# An antibody Fv against a bacterial DUF427 domain-containing protein

The target, a bacterial DUF427 domain-containing protein: MSKSPGHQKWPDHQVREEPLRQPMEVEVEGMVVASSADVIKVVEDKSPVRYYFPRTDVRTDKLKRSQTTTECPFKGTASYYSLNVGERQLDDAIWSYEDPYDEHQALKGRMAFYDEKFPEIHVRPKS

The starting Fv: VH: QITLKESGPTLVKPTQTLTLTCTFSGFSLSTSDVSVSWIRQPPGKALEWLALIWFDDFTANNPSLKSRLTVTKDTSKNQVVLTMTNMDPVDTATYYCARIKSDSYFDYWGQGTLVTVSS VL: DIQMTQSPSSLSTSVGDRVTITCRASQGIYGGLAWYQQKPGKAPKLLIYEASTLQSGVASRFSGSGSGTDFTFTISSLQPEDVATYFCQQVFKVQYTFGQGTKLEIK

Modelled complex:
């Protein structure tokens, strides 16, 4: 397993993956758009905690691919998706690493929700 | 204006590989919000979802069949191809392709093609 | 996977009658449910999505209700052209699953 470019440059930067058994869900304005007992929690230095859902556990019928991408030196290129809920579209509310670096292959194709940017998005334990 | 059509063999012998092509018009998989599934229906029985290919090239297969199924696409030809290995008489069914567009569930289906698996 | 149990398996009734078909999911799917009509020799046709939203071009006598695990499909006044098999489907998780179907006939 080769180190990402970010870890080659900043070897002390932590990106930890924690598989969760706790069922998690994502709710947006009364609609549950994701639900899974197979979520990966990512704890990264200087970043909010993120929850990565398997794509098959996301209402992918409510997604639209965006042209937006960002680069993470530790995880790779993130592709973005807009989320349609009712009449509302939340632009670039979801990202995914479609081809992550070797160190983070467990995140491949999983989806994370931008609840920091969109207060309408609630990522929470499923009770 | 939106159409899907299944094509391929209608008779297959046991152990052979089935290849079906879904040809569609009026939309493209290169758009940002469309996916296509393969679904089958044995005579007189329930529909069974087989596989999906999303607009971003990710795929998912029915877990009970996953090692037998491959789905690919050719966006330039507006085609999605299902390959299913090791066919058996229990796989005799009408095979459909259908699309999902954002907020539209399976809104357009092909007419279906009956595939009979017999010696 | 999410199993969909549909009831009844068949139904024979008269033109003008109210028809009710039920569908139960093995786990919560919230509103992620669709209803389809399938006439003999034809592909399924989407009637209702997100449990209760009528698809464009579908007659208003068709309706759906429910959330969570228990869902109901209703034809308010049966017409001769409604002879078909009706299926529910969950779309909450990508391993899409369908009800066994209800064959509707006119006696």
């Amino acid at each position: 397993m080769s180190k990402s470019p970010g870890h080659q440059k900043w070897p002390d930067h932590q990106v930890r993956e924690e598989p969760l058994r706790q069922p998690m869900e994502v709710e947006v304005e009364g609609m549950v758009v994701a639900s899974s007992a197979d979520v990966i929690k990512v704890v990264e230095d200087k970043s909010p905690v993120r929850y990565y859902f398997p794509r098959t556990d996301v209402r992918t019928d409510k997604l639209k691919r965006s042209q937006t991408t960002t680069e993470c030196p530790f995880k790779g290129t993130a592709s973005y998706y807009s989320l349609n809920v009712g009449e509302r579209q939340l632009d670039d509310a979801i990202w995914s690493y479609e081809d992550p670096y070797d160190e983070h292959q467990a995140l491949k194709g999983r989806m994370a929700f931008y609840d920091e940017k969109f207060p309408e998005i609630h990522v929470r334990p499923k009770s | 204006q939106i159409t899907l059509k299944e094509s391929g063999p209608t008779l297959v012998k046991p152990t052979q590989t089935l290849t079906l092509t879904c040809t569609f018009s009026g939309f493209s998989l290169s758009t940002s919000d469309v996916s296509v599934s393969w679904i089958r229906q044995p005579p007189g029985k329930a529909l069974e979802w087989l596989a999906l290919i999303w607009f971003d090239d990710f795929t998912a297969n029915n877990p009970s069949l996953k090692s037998r199924l491959t789905v690919t696409k050719d966006t330039s030809k507006n085609q999605v191809v299902l390959t299913m290995t090791n066919m058996d008489p229990v796989d005799t069914a009408t095979y459909y392709c259908a699309r999902i567009k954002s907020d539209s569930y399976f809104d357009y289906w092909g007419q279906g093609t009956l595939v009979t698996v017999s010696s | 996977d999410i199993q969909m149990t549909q009831s009844p398996s068949s139904l024979s009734t008269s033109v003008g009658d109210r028809v009710t078909i039920t569908c139960r999911a093995s786990q919560g799917i919230y509103g992620g449910l669709a209803w389809y009509q399938q006439k003999p020799g034809k592909a399924p046709k989407l009637l209702i999505y997100e449990a209760s939203t009528l698809q464009s071009g579908v007659a208003s006598r068709f309706s759906g209700s429910g959330s969570g695990t228990d869902f109901t499909f209703t034809i308010s006044s049966l017409q001769p052209e409604d002879v078909a098999t009706y299926f529910c489907q969950q779309v909450f998780k990508v391993q899409y699953t369908f009800g066994q179907g209800t064959k509707l006939e006119i006696k």

The site centred on target residues Arg55 to Arg65, a stretch running from a loop through a short helix into a strand. The heavy chain also reached target Tyr81, Glu98 and Gly109, while the light chain extended to the strand residues Glu25, Val32 and Ser35. Numbering is sequential along each chain and follows no antibody scheme. Binder residues are marked heavy or light, and all others belong to the target.

Every structure and every effect on binding described here was computed, and none was measured. Each mutant was made from the best design so far, the incumbent, and compared with it.

## CDR-L3 beside target Arg59

Light F92Y was predicted to be a large loss for binding. In the starting design, light Phe92 of CDR-L3 lay against Val32, Ser35 and Arg59, a surface where a ring can meet both a branched aliphatic group and the long arm of an arginine. With tyrosine there, the Fv could not be placed reliably on the target. The extra hydroxyl may have lacked room or a partner, although there was no trustworthy structure in which to check. The starting design remained the incumbent.

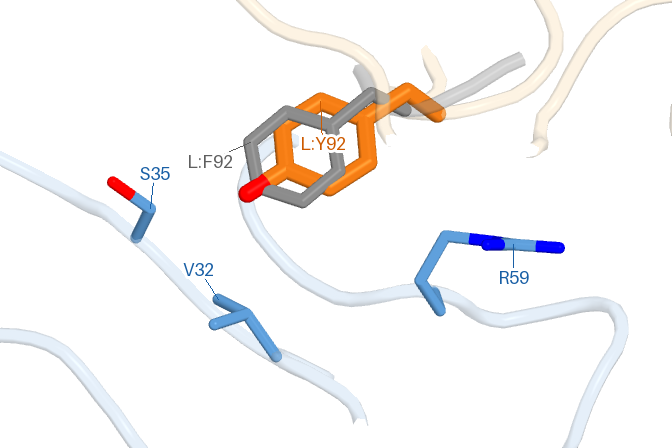
Light F92Y, with the old side chain in gray, the new one in orange, and target Val32, Ser35 and Arg59 in blue. Here and below, any dashes link polar atoms that lie close in one sampled model; the text follows the consensus of the predictions, so the two can differ.

Light V91K, one residue earlier in the loop, was modelled as strongly unfavorable. Light Val91 had only grazed Arg59 and Asp61, and the lysine mutant gave no dependable arrangement of the complex. A lysine could in principle pair with Asp61, but it would also bring a long, positively charged side chain close to Arg59. That may have been the greater cost, and the swap was dropped.

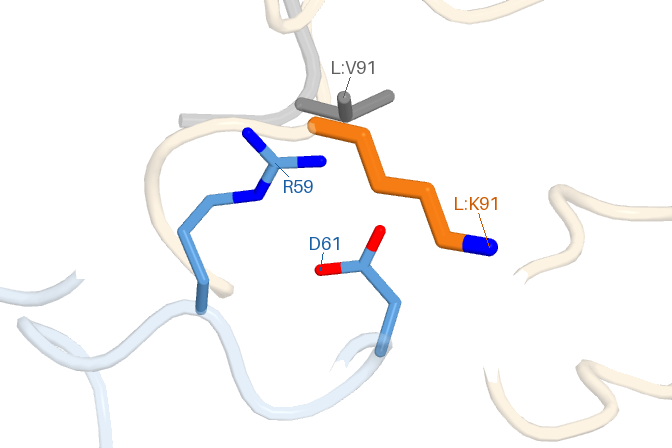
Light V91K, shown with target Arg59 and Asp61.

## CDR-H3 and CDR-L1

The heavy S102M mutant came out as affinity-lowering in the prediction. Heavy Ser102, in CDR-H3, had made a hydrogen bond to the backbone of Asp61. Methionine gave that up and lay across Lys62, Leu63, Lys64 and Asn84, where the helix gives way to strand. The wider contact apparently did not repay the loss of a hydroxyl able to bond to the target's main chain, and the incumbent was unchanged.

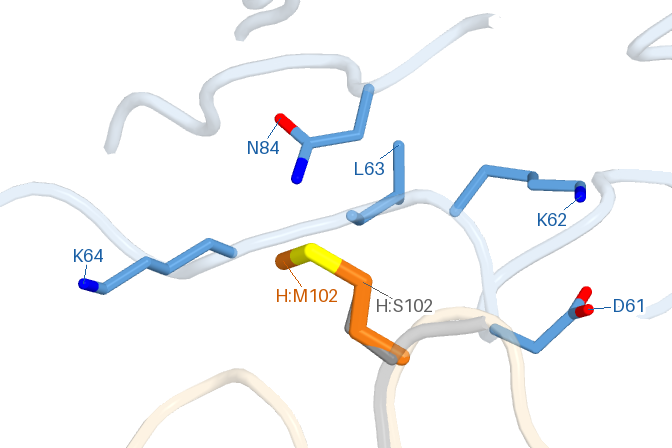
Heavy S102M, shown with target Asp61, Lys62, Leu63, Lys64 and Asn84.

Carrying light Y30I, the modelled complex appeared far less stable than the incumbent. Light Tyr30 of CDR-L1 had hydrogen-bonded to Glu25 while resting against Val32, and without it the prediction did not settle on a binding mode. Isoleucine is hydrophobic enough for a valine neighbour, but it has neither the reach nor the hydroxyl needed for the glutamate. That combination probably explained the preference for tyrosine, which stayed.

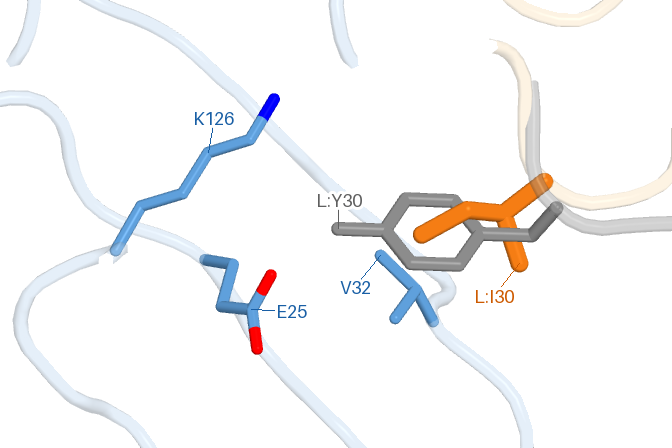
Light Y30I, shown with target Glu25, Val32 and Lys126.

## Along CDR-L3

With light F92D, predicted binding worsened. The aspartate formed a salt bridge with Arg59, but the phenyl ring's close contacts with Val32, Ser35 and Arg59 were gone. An exposed charge pair often yields little once both partners have shed water, and here it seemed a poor exchange for a broad nonpolar face. The incumbent kept its phenylalanine.

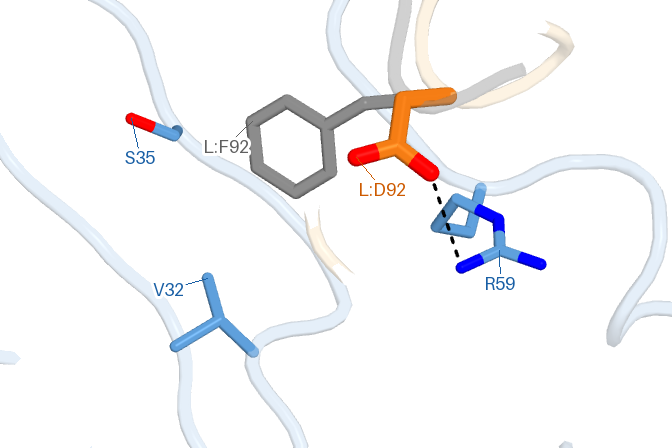
Light F92D, shown with target Val32, Ser35 and Arg59.

Light V94Y was a large computed loss for binding. Light Val94 had sat against Thr56 in the target's loop, and the two residues had shared a main-chain hydrogen bond. The tyrosine mutant could not be positioned with any certainty. A bond between backbones requires a close approach, so a bulky ring may have held the loops apart. The swap was not kept.

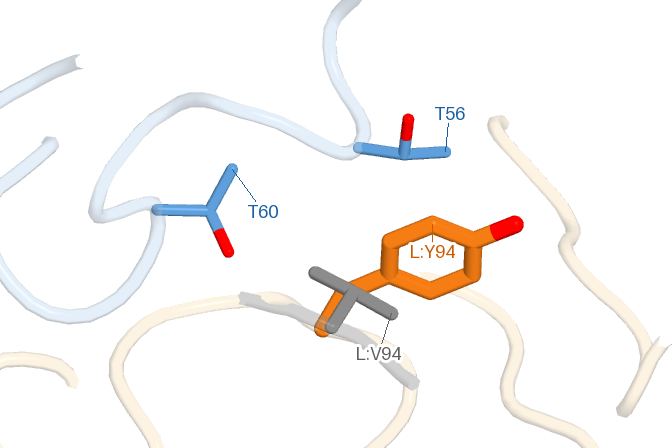
Light V94Y, shown with target Thr56 and Thr60.

Light F92N was strongly unfavorable in the prediction. Where phenylalanine had covered Val32, Ser35 and Arg59, asparagine made only glancing contact with Arg59. It is about the size of aspartate but has no charge, so it lost the ring's contacts without gaining a salt bridge, which plausibly accounted for the steeper fall. The starting design still stood.

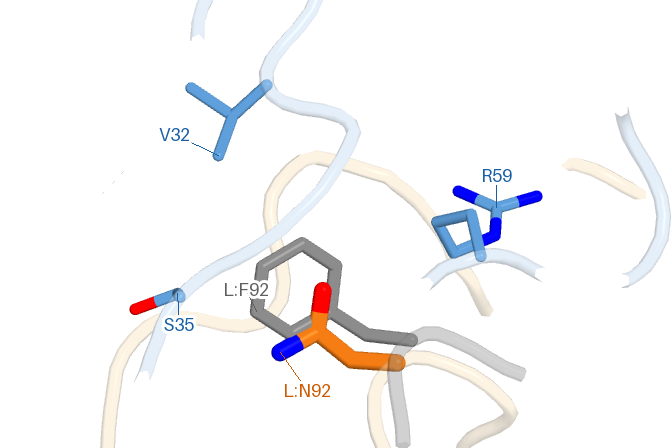
Light F92N, shown with target Val32, Ser35 and Arg59.

## The side chains facing target Arg59 and Thr60

The heavy W54P mutant was predicted to lower affinity. Heavy Trp54 of CDR-H2 had leaned on Arg55 and Thr60 and hydrogen-bonded to the latter, whereas proline merely brushed Arg55. Losing the indole's surface and the hydrogen bond was the simplest explanation, though proline may also have constrained the loop's backbone. Tryptophan was retained.

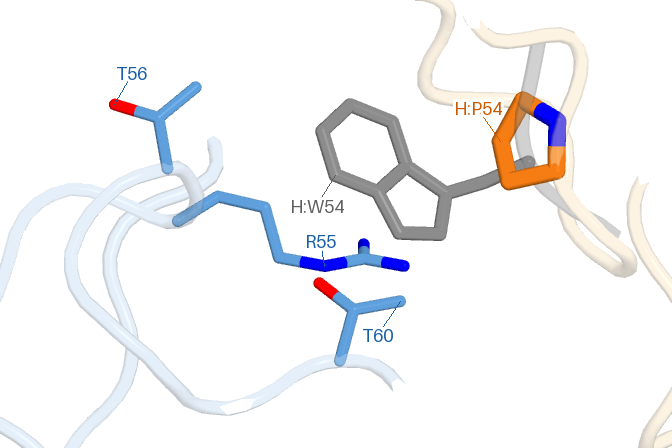
Heavy W54P, shown with target Arg55, Thr56 and Thr60.

With light E50Y, the computed complex looked much less stable than the incumbent. Light Glu50 of CDR-L2 had formed salt bridges with Arg59 and Lys62, while also sitting near the like-charged Asp61. Tyrosine removed the charge, and no reliable complex emerged. I would infer that attraction to the basic residues outweighed any repulsion from the aspartate, although the ring's bulk could have contributed. The glutamate stayed.

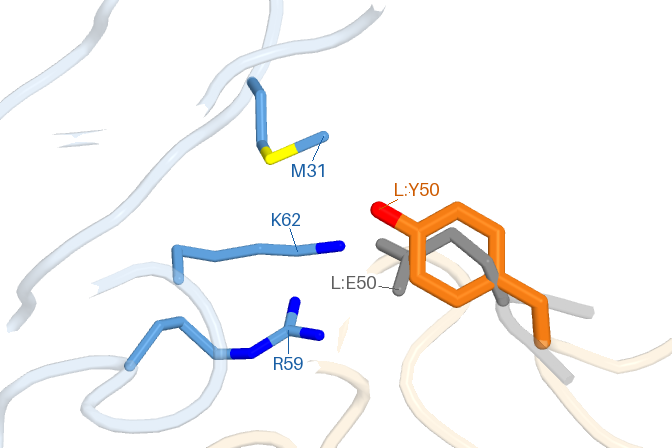
Light E50Y, shown with target Met31, Arg59 and Lys62.

The verdict on light F92Q was that modelled binding worsened. Glutamine lay along Arg59 and reached the backbone of Val32 with a hydrogen bond, but it did not reproduce the ring's fit against Val32 and Ser35. Like aspartate, it kept a definite hold on Arg59 and suffered less than asparagine. Taken with the tyrosine result, this suggested a patch best suited to a plain aromatic ring, and light Phe92 remained.

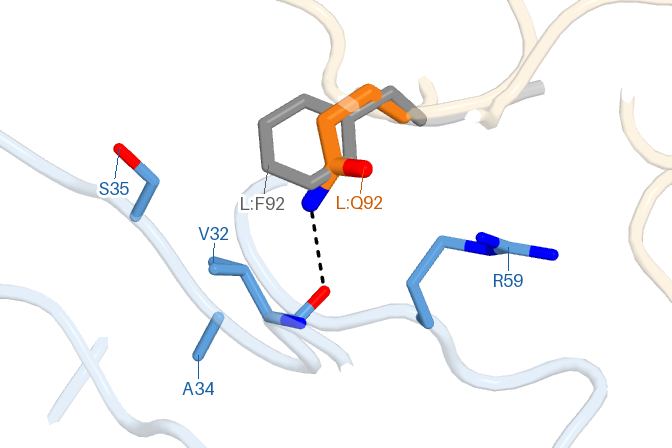
Light F92Q, shown with target Val32, Ala34, Ser35 and Arg59.

Light Y96V was predicted to be a severe loss for binding. Light Tyr96 of CDR-L3 had made only marginal contact with Thr60, yet the valine mutant yielded no convincing placement on the target. The contacts did not explain this. Residues at this end of CDR-L3 often lie against the heavy domain, so the ring may have supported neighbouring loops. The swap was set aside.

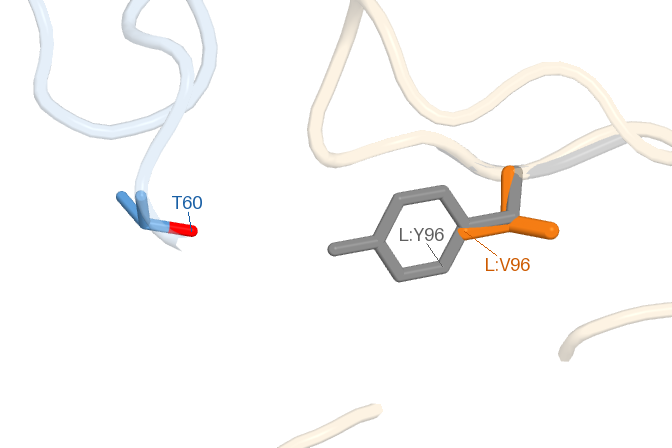
Light Y96V, shown with target Thr60.

## Around the helix at target Asp61

Heavy S102T was modelled as strongly favorable, and this mutant became the incumbent. Serine had bonded to the backbone of Asp61, while threonine bonded to the backbone of Leu63 and nestled against Lys62 and Lys64. Elsewhere, heavy Asp103 gained a hydrogen bond to Asn84, and the backbone of light Val91 gained one to Arg59.

Threonine keeps the hydroxyl that methionine lacked and adds a methyl group suited to the aliphatic stems of lysines. Its branched side chain also restricts the backbone, which may have helped seat the neighbouring residues. The position seemed to reward extra contact provided that a bond to the target's main chain survived.

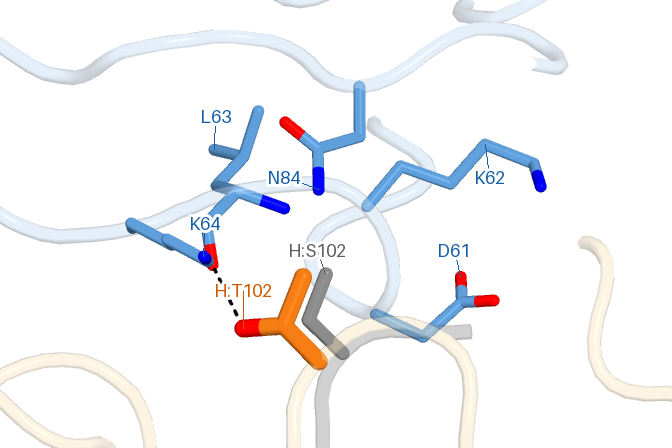
Heavy S102T, shown with target Asp61, Lys62, Leu63, Lys64 and Asn84.

Light V91I, made on top of heavy S102T, was affinity-enhancing in the prediction and took over as the incumbent. Light Val91 had been contributing its backbone hydrogen bond to Arg59. With isoleucine that bond was no longer seen, and the residue instead rested against Asp61. The extra carbon probably filled a small gap. Set beside the earlier lysine mutant, which was made before the heavy-chain swap, this suggested room for modest nonpolar growth but not for a long cation.

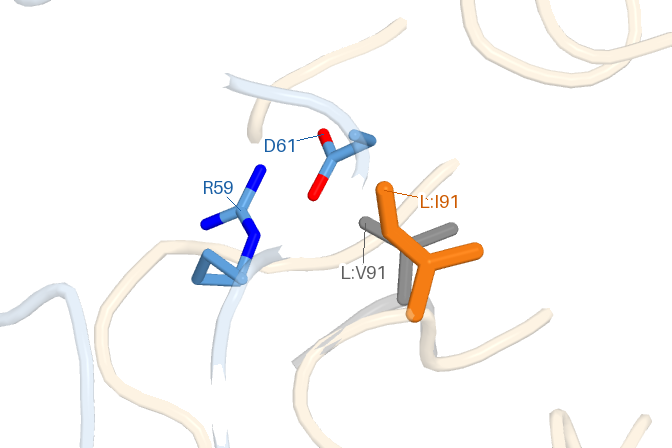
Light V91I, shown with target Arg59 and Asp61.

## CDR-H2 between target Arg55 and Glu98

Carrying heavy D56R, the predicted complex appeared far less stable than the incumbent. Heavy Asp56 had formed a salt bridge with Arg55, hydrogen-bonded to Tyr81 and lain against Arg65 and Tyr81, at the price of sitting near Glu98. Arginine turned that like-charge approach into a salt bridge with Glu98 and still touched Arg65, but it lost the links to Arg55 and Tyr81.

In CDR-H1, heavy Ser32 also lost its hold on Arg65, including its hydrogen bonds to that residue's backbone. A long positive side chain near Arg55 and Arg65 seemed to disturb more than the new pairing could repay, and the swap was dropped.

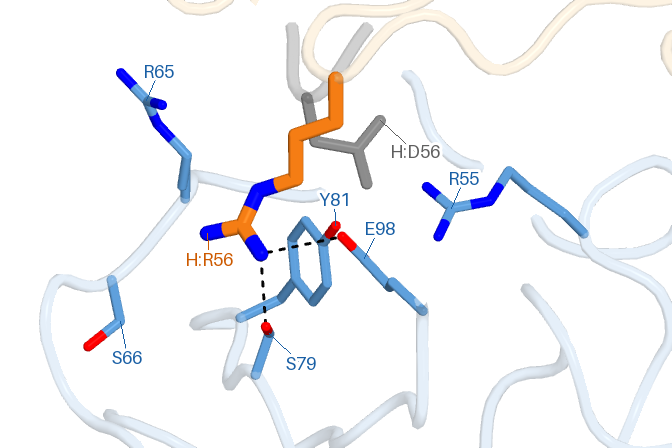
Heavy D56R, shown with target residues including Arg55, Arg65, Tyr81 and Glu98.

With heavy D56Y, computed binding worsened sharply. Tyrosine stayed against Arg65 and Tyr81 but made neither the salt bridge to Arg55 nor the hydrogen bond to Tyr81, and heavy Ser32 again let go of Arg65. New contacts from heavy Asp33 to Arg65 and from light Ile91 to Arg59 did not compensate, nor did a salt bridge from light Lys93 to Asp57. Both replacements were larger than aspartate and neither was acidic, so the effects of size and charge could not be separated. The incumbent stood.

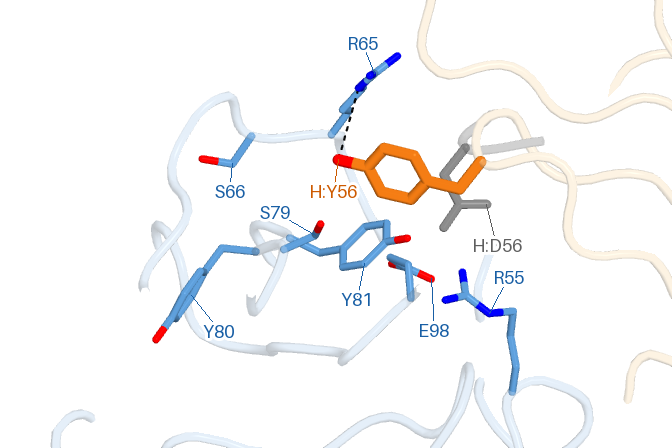
Heavy D56Y, shown with target residues including Arg55, Arg65, Tyr81 and Glu98.

## The interface as a whole

The best design carried heavy S102T and light V91I. It was predicted to bind far better than the starting Fv, and its interface was modelled with confidence.

Its sequence: VH: QITLKESGPTLVKPTQTLTLTCTFSGFSLSTSDVSVSWIRQPPGKALEWLALIWFDDFTANNPSLKSRLTVTKDTSKNQVVLTMTNMDPVDTATYYCARIKTDSYFDYWGQGTLVTVSS VL: DIQMTQSPSSLSTSVGDRVTITCRASQGIYGGLAWYQQKPGKAPKLLIYEASTLQSGVASRFSGSGSGTDFTFTISSLQPEDVATYFCQQIFKVQYTFGQGTKLEIK

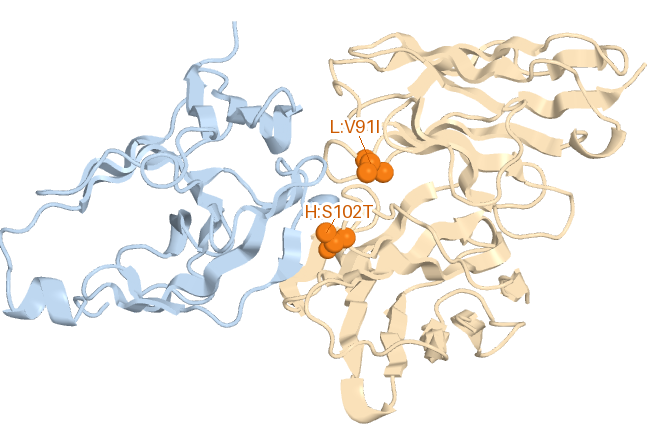
The whole final complex, with the target in pale blue, the binder in pale orange, and the side chains of heavy Thr102 and light Ile91 as orange spheres.

Around the target's short helix, the predictions favored small, branched additions. Heavy position 102 did best with threonine, which could bond to the target's backbone while touching Lys62 and Lys64. Light position 91 did best with the nonpolar isoleucine against Asp61.

Toward the target's basic residues, they favored acids: light Glu50 for Arg59 and Lys62, and the short heavy Asp56 for Arg55, even though each sat near a target carboxylate. They also favored particular aromatics, namely a plain phenyl ring at light 92, a hydrogen-bonding tyrosine at light 30 and tryptophan at heavy 54. Light 94 did better with a compact valine against Thr56, and light 96 with tyrosine despite its slight contact. Heavy Ser32, Asp33, Phe55, Phe58, Asp103 and Tyr105 and light Lys93 also lined the final interface, but their preferences went untested.

The predictions argued against giving up these rings for smaller side chains, adding a hydroxyl at light 92, putting lysine at light 91, or adding bulk at light 94 or heavy 56. They also disfavored trading the hydroxyl at heavy 102, or either of the tested acids, for a larger side chain, even where it brought new contacts.